Scientist: The target is the sugar diacid utilization regulator from Eubacteriales: MHEIHQYDIQKNGELIDTLECYLNHKQSIRKTSELMGVHARTVSYRLQKIVKLTRIDFDNIVEMLAVRNGIIILKILELL
The starting binder is an antibody Fv, heavy chain and light chain: VH: EVQLVESGGGLVQPGGSLRLSCAASEFTLDDYEMSWVRQAPGKGLEWVSVIWPDGGADYADSVKGRFTISRDSSKNTLYLQMNSLRAEDTAVYYCARHKQIRRLAYWGQGTLVTVSS VL: DIQMTQPPSPLFASVGDRVTITCRASQSIDIFLAWYQQKPGKAPKLLIYKASSLQSGVPSRFSGSGSETEFTLTISSLQPDDFATYYCQQDDTPPWTFGQGTKVEIK

Here is the predicted structure of the unmutated complex.
């Protein structure tokens, strides 16, 4: 989560927002693209960038729980 | 279980056209990145095209301008329209579904396209 | 385009051998490499993704390693079912190119 947050600051990026939307909508690229108002290709590239930065596996339930908890912590601390 | 069944292959002359179909079952096509991958006889695999969940598409340079990937949501079927066919387009064409992004986790059995005079 | 290079075919081996297949990328692809197995007349089957992650249902004798430009598929103890052609694919940057394949044949 820290790596994604640092990248978002540097690149005027929306990686954390995209990741949160994706995880909150059953890992649906289609739904994420609709809700964020961007092309599905853009969502796909953002998710790829997230994997580059963090090396997470979207099929790993334990990692996904940790990622969701990390997003919640950042929101509680008002860093998002 | 996810199933992909290609059809529409056959013999066609150079400069001709052919449309391949890929019928999908057990999942909604529109929710996934879908690709066509081809394999010339005795040769390796070559990625051809992707359709994104929103209907956008990208192509390998070797087919850009000649091939069009599309789908029909009501039939849950992926298509590849191939125009201006050349001998080097001769291949088995596979329909494949990405897991969510990138890796090709599910493949059809392939359909053979032969471009010959 | 990123070129993917594999060793020349065939690679001869016996049941029980440790088999190693390499794959080189013409530029860094980080960890975004997948390995596929293909038997004659069959569609490819995904074995490994993200260089080292084992696809569900794939036997644990298959493993992958590497990053950046150099990658390896290892079969720890070759089984009769493993005689096949193996392809690497980079899935970092479109077009998502494949290696030319390495056929593992019985010695």
């Amino acid at each position: 989560m820290h790596e994604i947050h640092q990248y978002d600051i540097q690149k005027n990026g929306e990686l954390i927002d995209t990741l949160e939307c994706y995880l909150n909508h059953k890992q649906s690229i289609r739904k994420t693209s609709e809700l964020m108002g961007v092309h599905a290709r853009t969502v796909s590239y953002r998710l790829q960038k997230i994997v580059k930065l963090t090396r997470i596996d979207f099929d790993n339930i334990v990692e996904m729980l940790a990622v969701r908890n990390g997003i919640i912590i950042l929101k509680i601390l008002e860093l998002l | 279980e996810v199933q992909l069944v290609e059809s529409g292959g056959g013999l066609v002359q150079p400069g001709g056209s052919l449309r391949l179909s890929c019928a999908a079952s057990e999942f909604t096509l529109d929710d996934y990145e879908m690709s066509w991958v081809r394999q010339a006889p005795g040769k390796g695999l070559e990625w051809v095209s992707v359709i994104w969940p929103d209907g956008g598409a990208d192509y390998a340079d070797s087919v850009k301008g000649r091939f069009t990937i599309s789908r029909d949501s009501s039939k849950n079927t992926l298509y590849l329209q191939m125009n201006s066919l050349r001998a080097e387009d001769t291949a088995v064409y596979y329909c494949a579904r990405h897991k969510q992004i990138r890796r090709l986790a599910y493949w059809g059995q392939g359909t053979l396209v032969t471009v010959s005079s | 385009d990123i070129q993917m290079t594999q060793p020349p075919s065939p690679l001869f081996a016996s049941v029980g051998d440790r088999v190693t297949i390499t794959c080189r990328a013409s530029q860094s692809i980080d960890i975004f490499l997948a390995w596929y197995q293909q038997k004659p007349g069959k569609a490819p089957k995904l074995l490994i993704y993200k260089a080292s992650s084992l696809q569900s249902g794939v036997p644990s004798r298959f493993s992958g390693s590497g990053s950046e430009t150099e990658f390896t598929l290892t079969i720890s103890s070759l089984q009769p079912d493993d005689f096949a052609t193996y392809y690497c694919q980079q899935d970092d940057t479109p077009p998502w190119t494949f290696g030319q394949g390495t056929k593992v044949e019985i010695k």
All the structures and binding outcomes discussed here come from computation; none has been measured.

Take the mutant heavy-chain D30S + P53V first, counting residues straight along each chain. In the parent, for now the starting design, Asp30 in CDR-H1 forms a salt bridge with target Arg30, and Pro53 in CDR-H2 sits against target Ile29, Arg30 and Ala40. Is binding to the target enhanced?

Colleague: No, the prediction is diminished binding. The model can't place this mutant reliably, so there are no new contacts to read. Serine has no charge to offer Arg30, which may contribute, but the substitutions come together and neither can be blamed alone. The parent stays as it is.

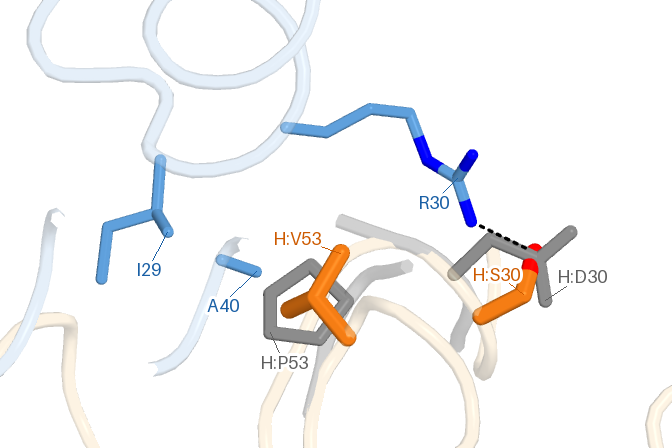
Close-up of heavy-chain P53V + D30S, with old side chains gray, new ones orange, and target Ile29, Arg30 and Ala40 blue. Here and below, any dashes link polar atoms that lie close in one sampled model; a bond that most other predictions lack is treated as absent in the text.

Scientist: Next is heavy-chain W52V, in CDR-H2. Trp52 lies against target Arg41 and Ser44. How does the substitution affect how well the binder recognises the target?

Colleague: Recognition suffers, according to the predictions. Val52 still meets Arg41 but loses Ser44. Nearby, heavy-chain Arg102 swaps its hydrogen bond to Ser44 for one to the backbone of Gln48. Valine is much smaller than tryptophan, so it probably covers less of the target. The parent is unchanged.

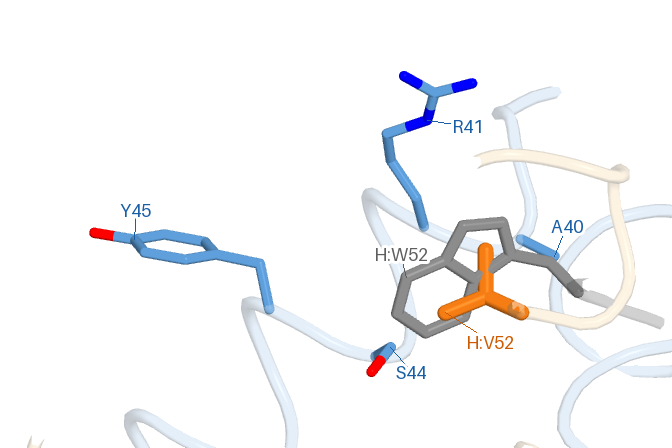
Close-up of heavy-chain W52V, with target Ala40, Arg41, Ser44 and Tyr45.

Scientist: Now heavy-chain D31E + light-chain Y49R. Asp31, in CDR-H1, has a salt bridge with target Arg30. Tyr49, a light-chain framework residue, touches target Asp57 and hydrogen-bonds to it. Which direction does the affinity move?

Colleague: Downward, as predicted. Again the model has no dependable placement. Charge doesn't explain it: glutamate keeps the negative charge, and arginine should be attracted to Asp57. The pair leaves open which substitution does the harm, and neither is kept.

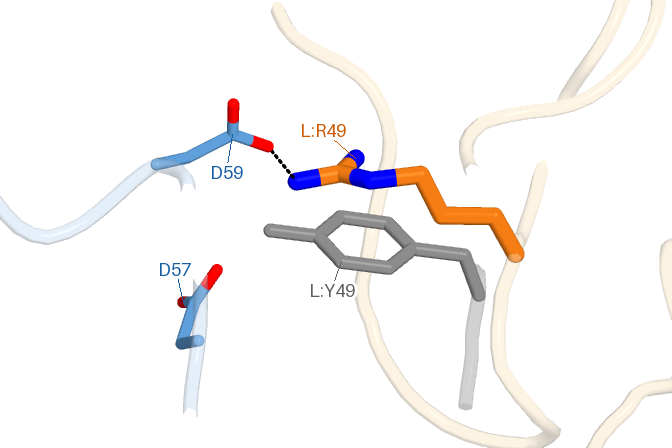
Close-up of light-chain Y49R, with target Asp57 and Asp59.

Scientist: Consider light-chain F32H, in CDR-L1. Phe32 rests on target Gln48, Val51 and Lys52. Is the mutant a gain or a loss for binding?

Colleague: Seemingly a loss, and a large one by prediction. The mutant's pose is too uncertain to show what His32 touches. Histidine is also aromatic but more polar; the contacts can't tell us whether that matters. Phe32 stays in the parent.

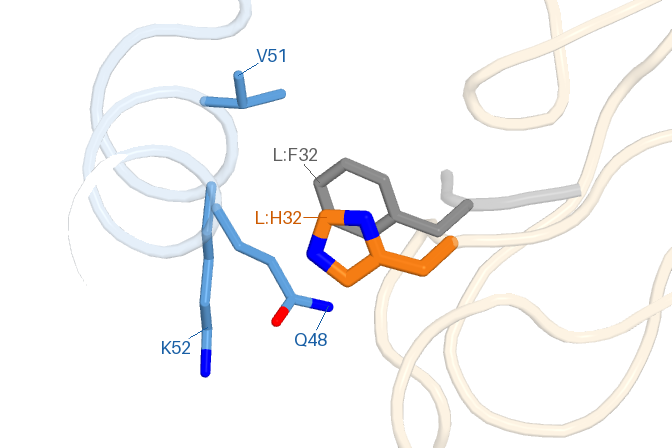
Close-up of light-chain F32H, with target Gln48, Val51 and Lys52.

Scientist: In CDR-H3, heavy-chain Ile101 nestles against target Ser44, Leu47 and Gln48. Does I101T bind more tightly than the parent?

Colleague: No; binding is predicted to be weaker. No reliable contacts can be read for Thr101. Threonine is more polar than isoleucine, so it is probably a poorer partner for greasy Leu47. Ile101 stays.

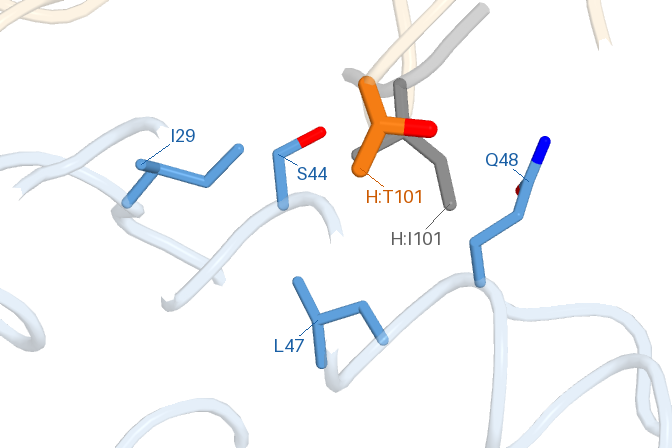
Close-up of heavy-chain I101T, with target Ile29, Ser44, Leu47 and Gln48.

Scientist: Then there is heavy-chain K99E + R102L, also in CDR-H3. Lys99 makes a salt bridge with target Asp59; Arg102 hydrogen-bonds to target Ser44 and lies along Gln48. Will the target be bound less tightly?

Colleague: No, about equally tightly, by prediction. Glu99 has no lasting contact, as expected for a negative charge near Asp59, and Leu102 only grazes Ser44 and Gln48. Elsewhere, heavy-chain Gln100 gains a hydrogen bond to target Gln27 and Ile101 reaches Phe58, while heavy-chain Glu33 and light-chain Tyr49 lose theirs to Ser44 and Asp57. Gains may offset losses. The parent carries on without either substitution.

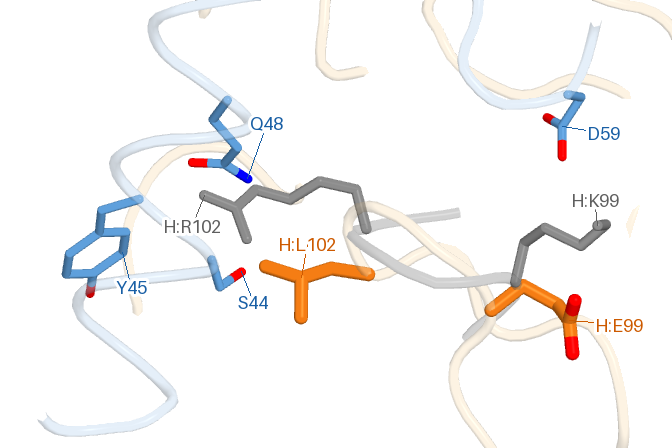
Close-up of heavy-chain R102L + K99E, with target Ser44, Tyr45, Gln48 and Asp59.

Scientist: Light-chain Asp91, in CDR-L3, hydrogen-bonds to target Gln48 through its own backbone. Is binding enhanced by D91L?

Colleague: No, it is predicted to be greatly diminished. The model gives no firm pose for Leu91. Since the old contact runs through the backbone, which leucine also has, the contacts don't explain why the side chain matters so much. Asp91 stays.

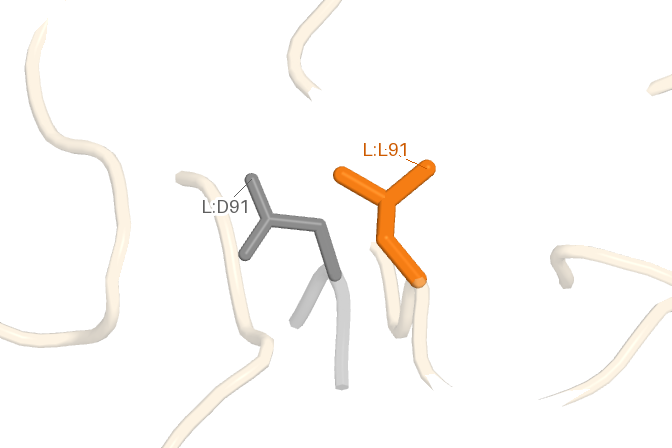
Close-up of light-chain D91L; no target residue is close enough to be drawn.

Scientist: What is the effect on recognition of light-chain I31L, in CDR-L1, where Ile31 leans on target Arg55?

Colleague: Recognition looks essentially the same in the predictions. Leu31 leans on Arg55 too. The two side chains are alike in size and greasiness, which probably accounts for it. The parent keeps Ile31.

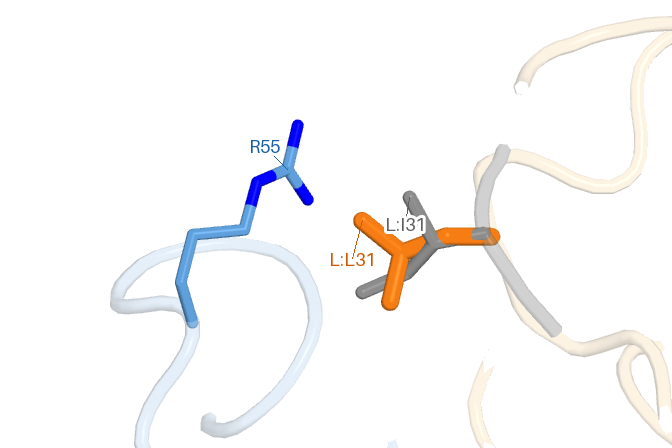
Close-up of light-chain I31L, with target Arg55.

Scientist: Which way does affinity move with heavy-chain E33Y + light-chain D92Y? Glu33, in CDR-H1, hydrogen-bonds to target Ser44, and Asp92, in CDR-L3, has a salt bridge with target Lys52.

Colleague: Sharply downward, by prediction. No trustworthy contacts emerge for either tyrosine. Losing the negative charge opposite Lys52 may hurt, but the pair doesn't show how much each substitution costs. Both are dropped.

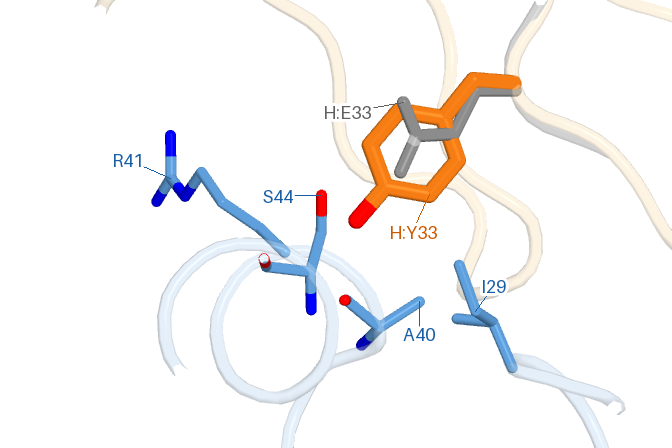
Close-up of heavy-chain E33Y, laid onto the earlier design's pose, with target Ile29, Ala40, Arg41 and Ser44.

Scientist: Back to light-chain Phe32, against target Gln48, Val51 and Lys52. Is F32S a gain or a loss?

Colleague: Seemingly a gain; the predictions favor it plainly. Ser32 hydrogen-bonds to Gln48, and light-chain Lys50 now touches Val51. A small polar group probably suits Gln48. It also means that lost greasy surface alone can't explain the poor result with histidine. F32S is carried forward into the new parent.

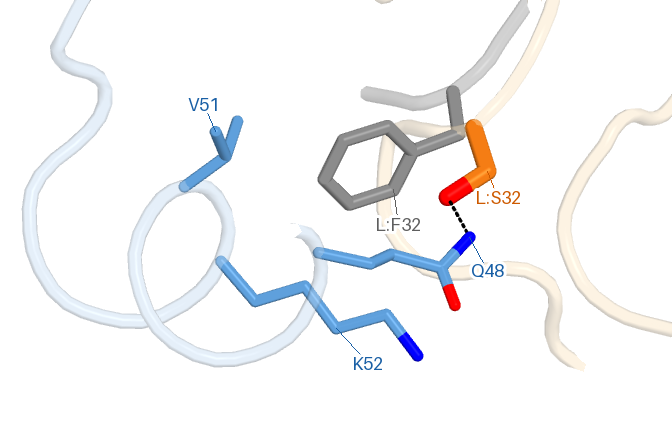
Close-up of light-chain F32S, with target Gln48, Val51 and Lys52.

Scientist: With Ser32 in place, does light-chain Y49L bind more tightly than the parent? Tyr49 still touches target Asp57 and hydrogen-bonds to it.

Colleague: No; binding is predicted to be far weaker. Leu49 has no dependable pose. Leucine's side chain can't hydrogen-bond to Asp57, a likely part of the cost. Tyr49 stays.

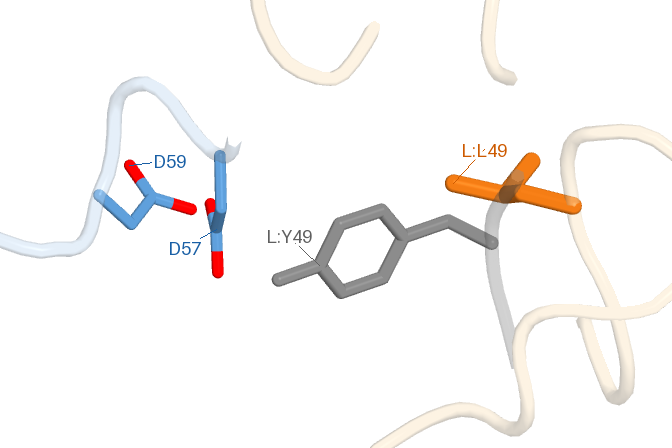
Close-up of light-chain Y49L, with target Asp57 and Asp59.

Scientist: Light-chain Asp30, in CDR-L1, lies against target Lys52. Will D30G make the target less tightly bound?

Colleague: No, about equally tightly, as modelled. Gly30 has no steady contact, and the backbone hydrogen bond from light-chain Asp91 to Gln48 disappears as well. Apparently neither contact is decisive here. The parent keeps Asp30.

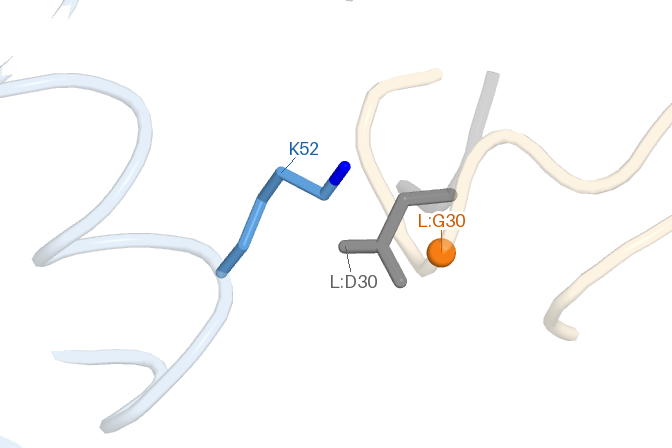
Close-up of light-chain D30G, with target Lys52.

Scientist: Now heavy-chain K99R + R102P. Lys99 pairs with target Asp59, while Arg102 hydrogen-bonds to Ser44 and lies along Gln48. Is binding enhanced?

Colleague: No, the prediction is a large drop. The mutant's contacts can't be read with confidence. Arginine keeps the positive charge at 99, so a lost charge there isn't the explanation, but the pair doesn't isolate proline's effect. Neither is kept.

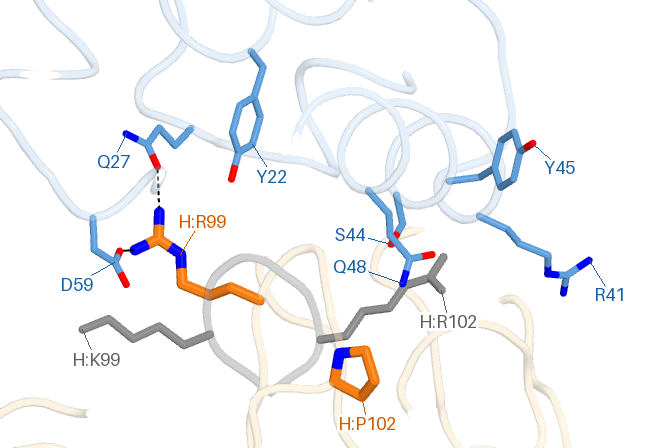
Close-up of heavy-chain K99R + R102P, with target Tyr22, Gln27, Arg41, Ser44, Tyr45, Gln48 and Asp59.

Scientist: And heavy-chain R102F alone, replacing the same Arg102 contacts with Ser44 and Gln48? What happens to recognition?

Colleague: Recognition improves plainly, by prediction. Phe102 meets Ser44, Tyr45 and Gln48. Heavy-chain Gln100 gains a hydrogen bond to Asp59 and light-chain Pro94 touches Tyr45, though light-chain Ser32 loses its bond to Gln48. The aromatic ring probably finds a good partner in Tyr45. R102F joins F32S in the parent.

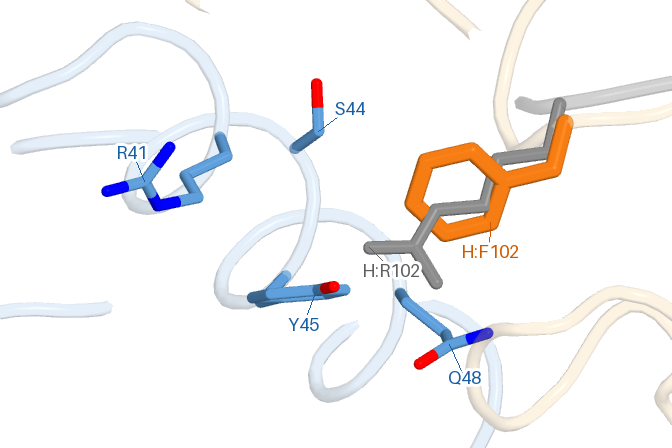
Close-up of heavy-chain R102F, with target Arg41, Ser44, Tyr45 and Gln48.

Scientist: In this parent, heavy-chain Trp52 touches target Ala40 and Arg41. Which direction does affinity take with W52Y?

Colleague: Downward, according to the model. Tyr52 keeps Arg41 but loses Ala40, and light-chain Asp92 loses a backbone hydrogen bond to Gln48. Tyrosine is aromatic but smaller than tryptophan, so reach probably matters, as it may with valine. Trp52 stays.

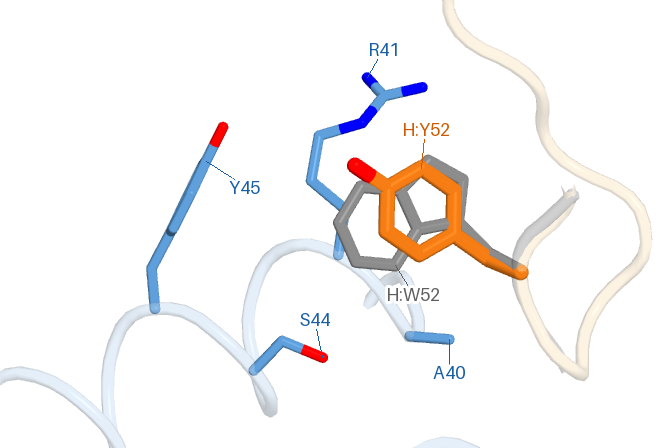
Close-up of heavy-chain W52Y, with target Ala40, Arg41, Ser44 and Tyr45.

Scientist: Light-chain Lys50, in CDR-L2, touches target Val51 and Asp57, forms a salt bridge with Asp57, and hydrogen-bonds to the backbone of Ile56. Is K50L a gain or a loss?

Colleague: Seemingly neither; it is a predicted wash. Leu50 still touches Val51, and its backbone hydrogen-bonds to Arg55. The salt bridges to target acids from Lys50 and heavy-chain Arg103 go, while light-chain Ser32 and Ser52 gain hydrogen bonds to Lys52 and Arg55. These changes may balance out. The parent keeps Lys50.

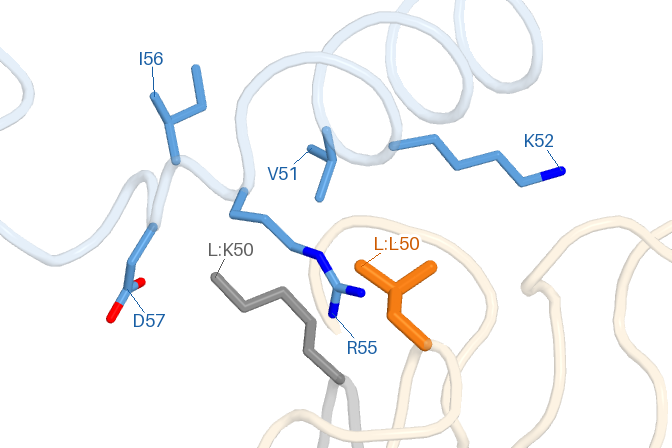
Close-up of light-chain K50L, with target Val51, Lys52, Arg55, Ile56 and Asp57.

Scientist: Does heavy-chain W52Y + P53E bind more tightly than the parent? Trp52 touches Ala40 and Arg41; Pro53 touches Ile29, Arg30 and Ala40.

Colleague: No; binding is predicted to be weaker. Tyr52 keeps only Arg41, and Glu53 keeps Ile29 and Arg30, so both lose Ala40. W52Y is unfavorable by itself, so the drop can't be pinned on P53E. Neither is adopted.

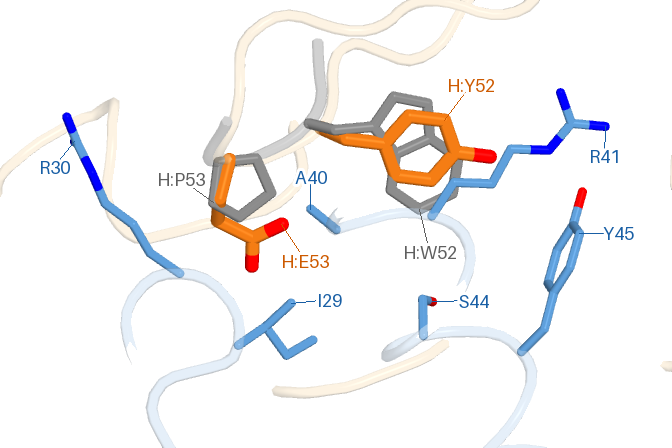
Close-up of heavy-chain P53E + W52Y, with target Ile29, Arg30, Ala40, Arg41, Ser44 and Tyr45.

Scientist: Finally, heavy-chain I101P + light-chain I31F. Ile101 touches target Leu47, Gln48 and Phe58; Ile31 touches Arg55. Will the target be bound less tightly?

Colleague: No, more tightly, by a plain predicted margin. Pro101 meets Gln48 and Val51, and Phe31 spans Val51, Lys52 and Arg55. Heavy-chain Gln100 trades its hydrogen bond to Asp59 for contact with Ile29 and Leu47. Phenylalanine's larger surface probably helps, but the two substitutions aren't separated. Both are carried forward.

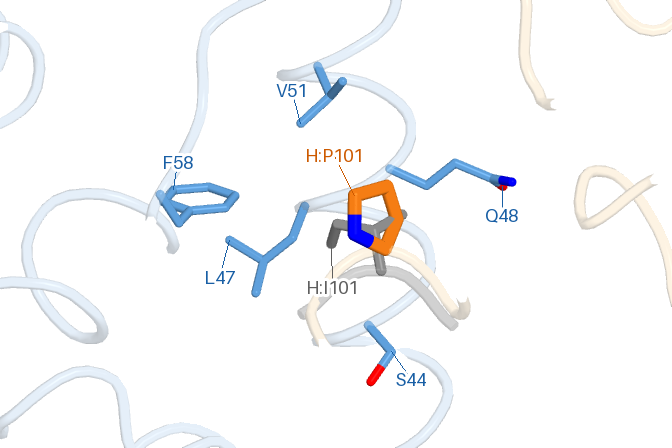
Close-up of heavy-chain I101P, with target Ser44, Leu47, Gln48, Val51 and Phe58.

Scientist: Which design is best overall, then?

Colleague: This last one, with heavy-chain I101P + R102F and light-chain I31F + F32S. It is predicted to bind far better than the start. Its heavy chain, then light chain: VH: EVQLVESGGGLVQPGGSLRLSCAASEFTLDDYEMSWVRQAPGKGLEWVSVIWPDGGADYADSVKGRFTISRDSSKNTLYLQMNSLRAEDTAVYYCARHKQPFRLAYWGQGTLVTVSS VL: DIQMTQPPSPLFASVGDRVTITCRASQSIDFSLAWYQQKPGKAPKLLIYKASSLQSGVPSRFSGSGSETEFTLTISSLQPDDFATYYCQQDDTPPWTFGQGTKVEIK

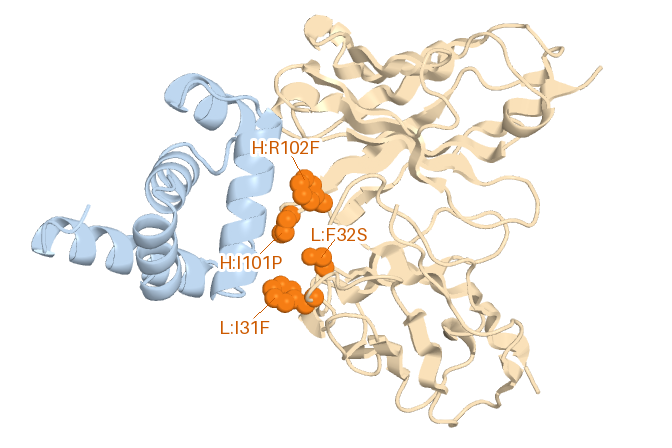
The whole final complex, target pale blue and binder pale orange, with side chains that differ from the start as orange spheres.

Scientist: What does this target want from a binder?

Colleague: The predictions favor a greasy, partly aromatic centre over the target's Ser44 to Lys52 stretch, with polar and charged contacts around it. At heavy-chain 102, phenylalanine is the clear choice. At heavy-chain 52, keep tryptophan: valine and tyrosine both fall short. At heavy-chain 101, avoid threonine; proline looks good, though only tested alongside light-chain Phe31.

On the light chain, position 32 favors small, polar serine and disfavors histidine. Keep Tyr49, which hydrogen-bonds to Asp57, and Asp91, even though the contacts don't explain its importance. Positions 30 and 50 tolerate glycine and leucine respectively, and 31 accepts leucine as readily as isoleucine.

Charge should complement the target: acids near Arg30, Arg41 and Lys52, bases near Asp57 and Asp59. That is a guide, not a rule, since K99E + R102L costs nothing noticeable and K50L is neutral. The losses with D30S + P53V, D31E + Y49R and E33Y + D92Y argue for caution at those positions, but of these only Tyr49 has support from a single substitution.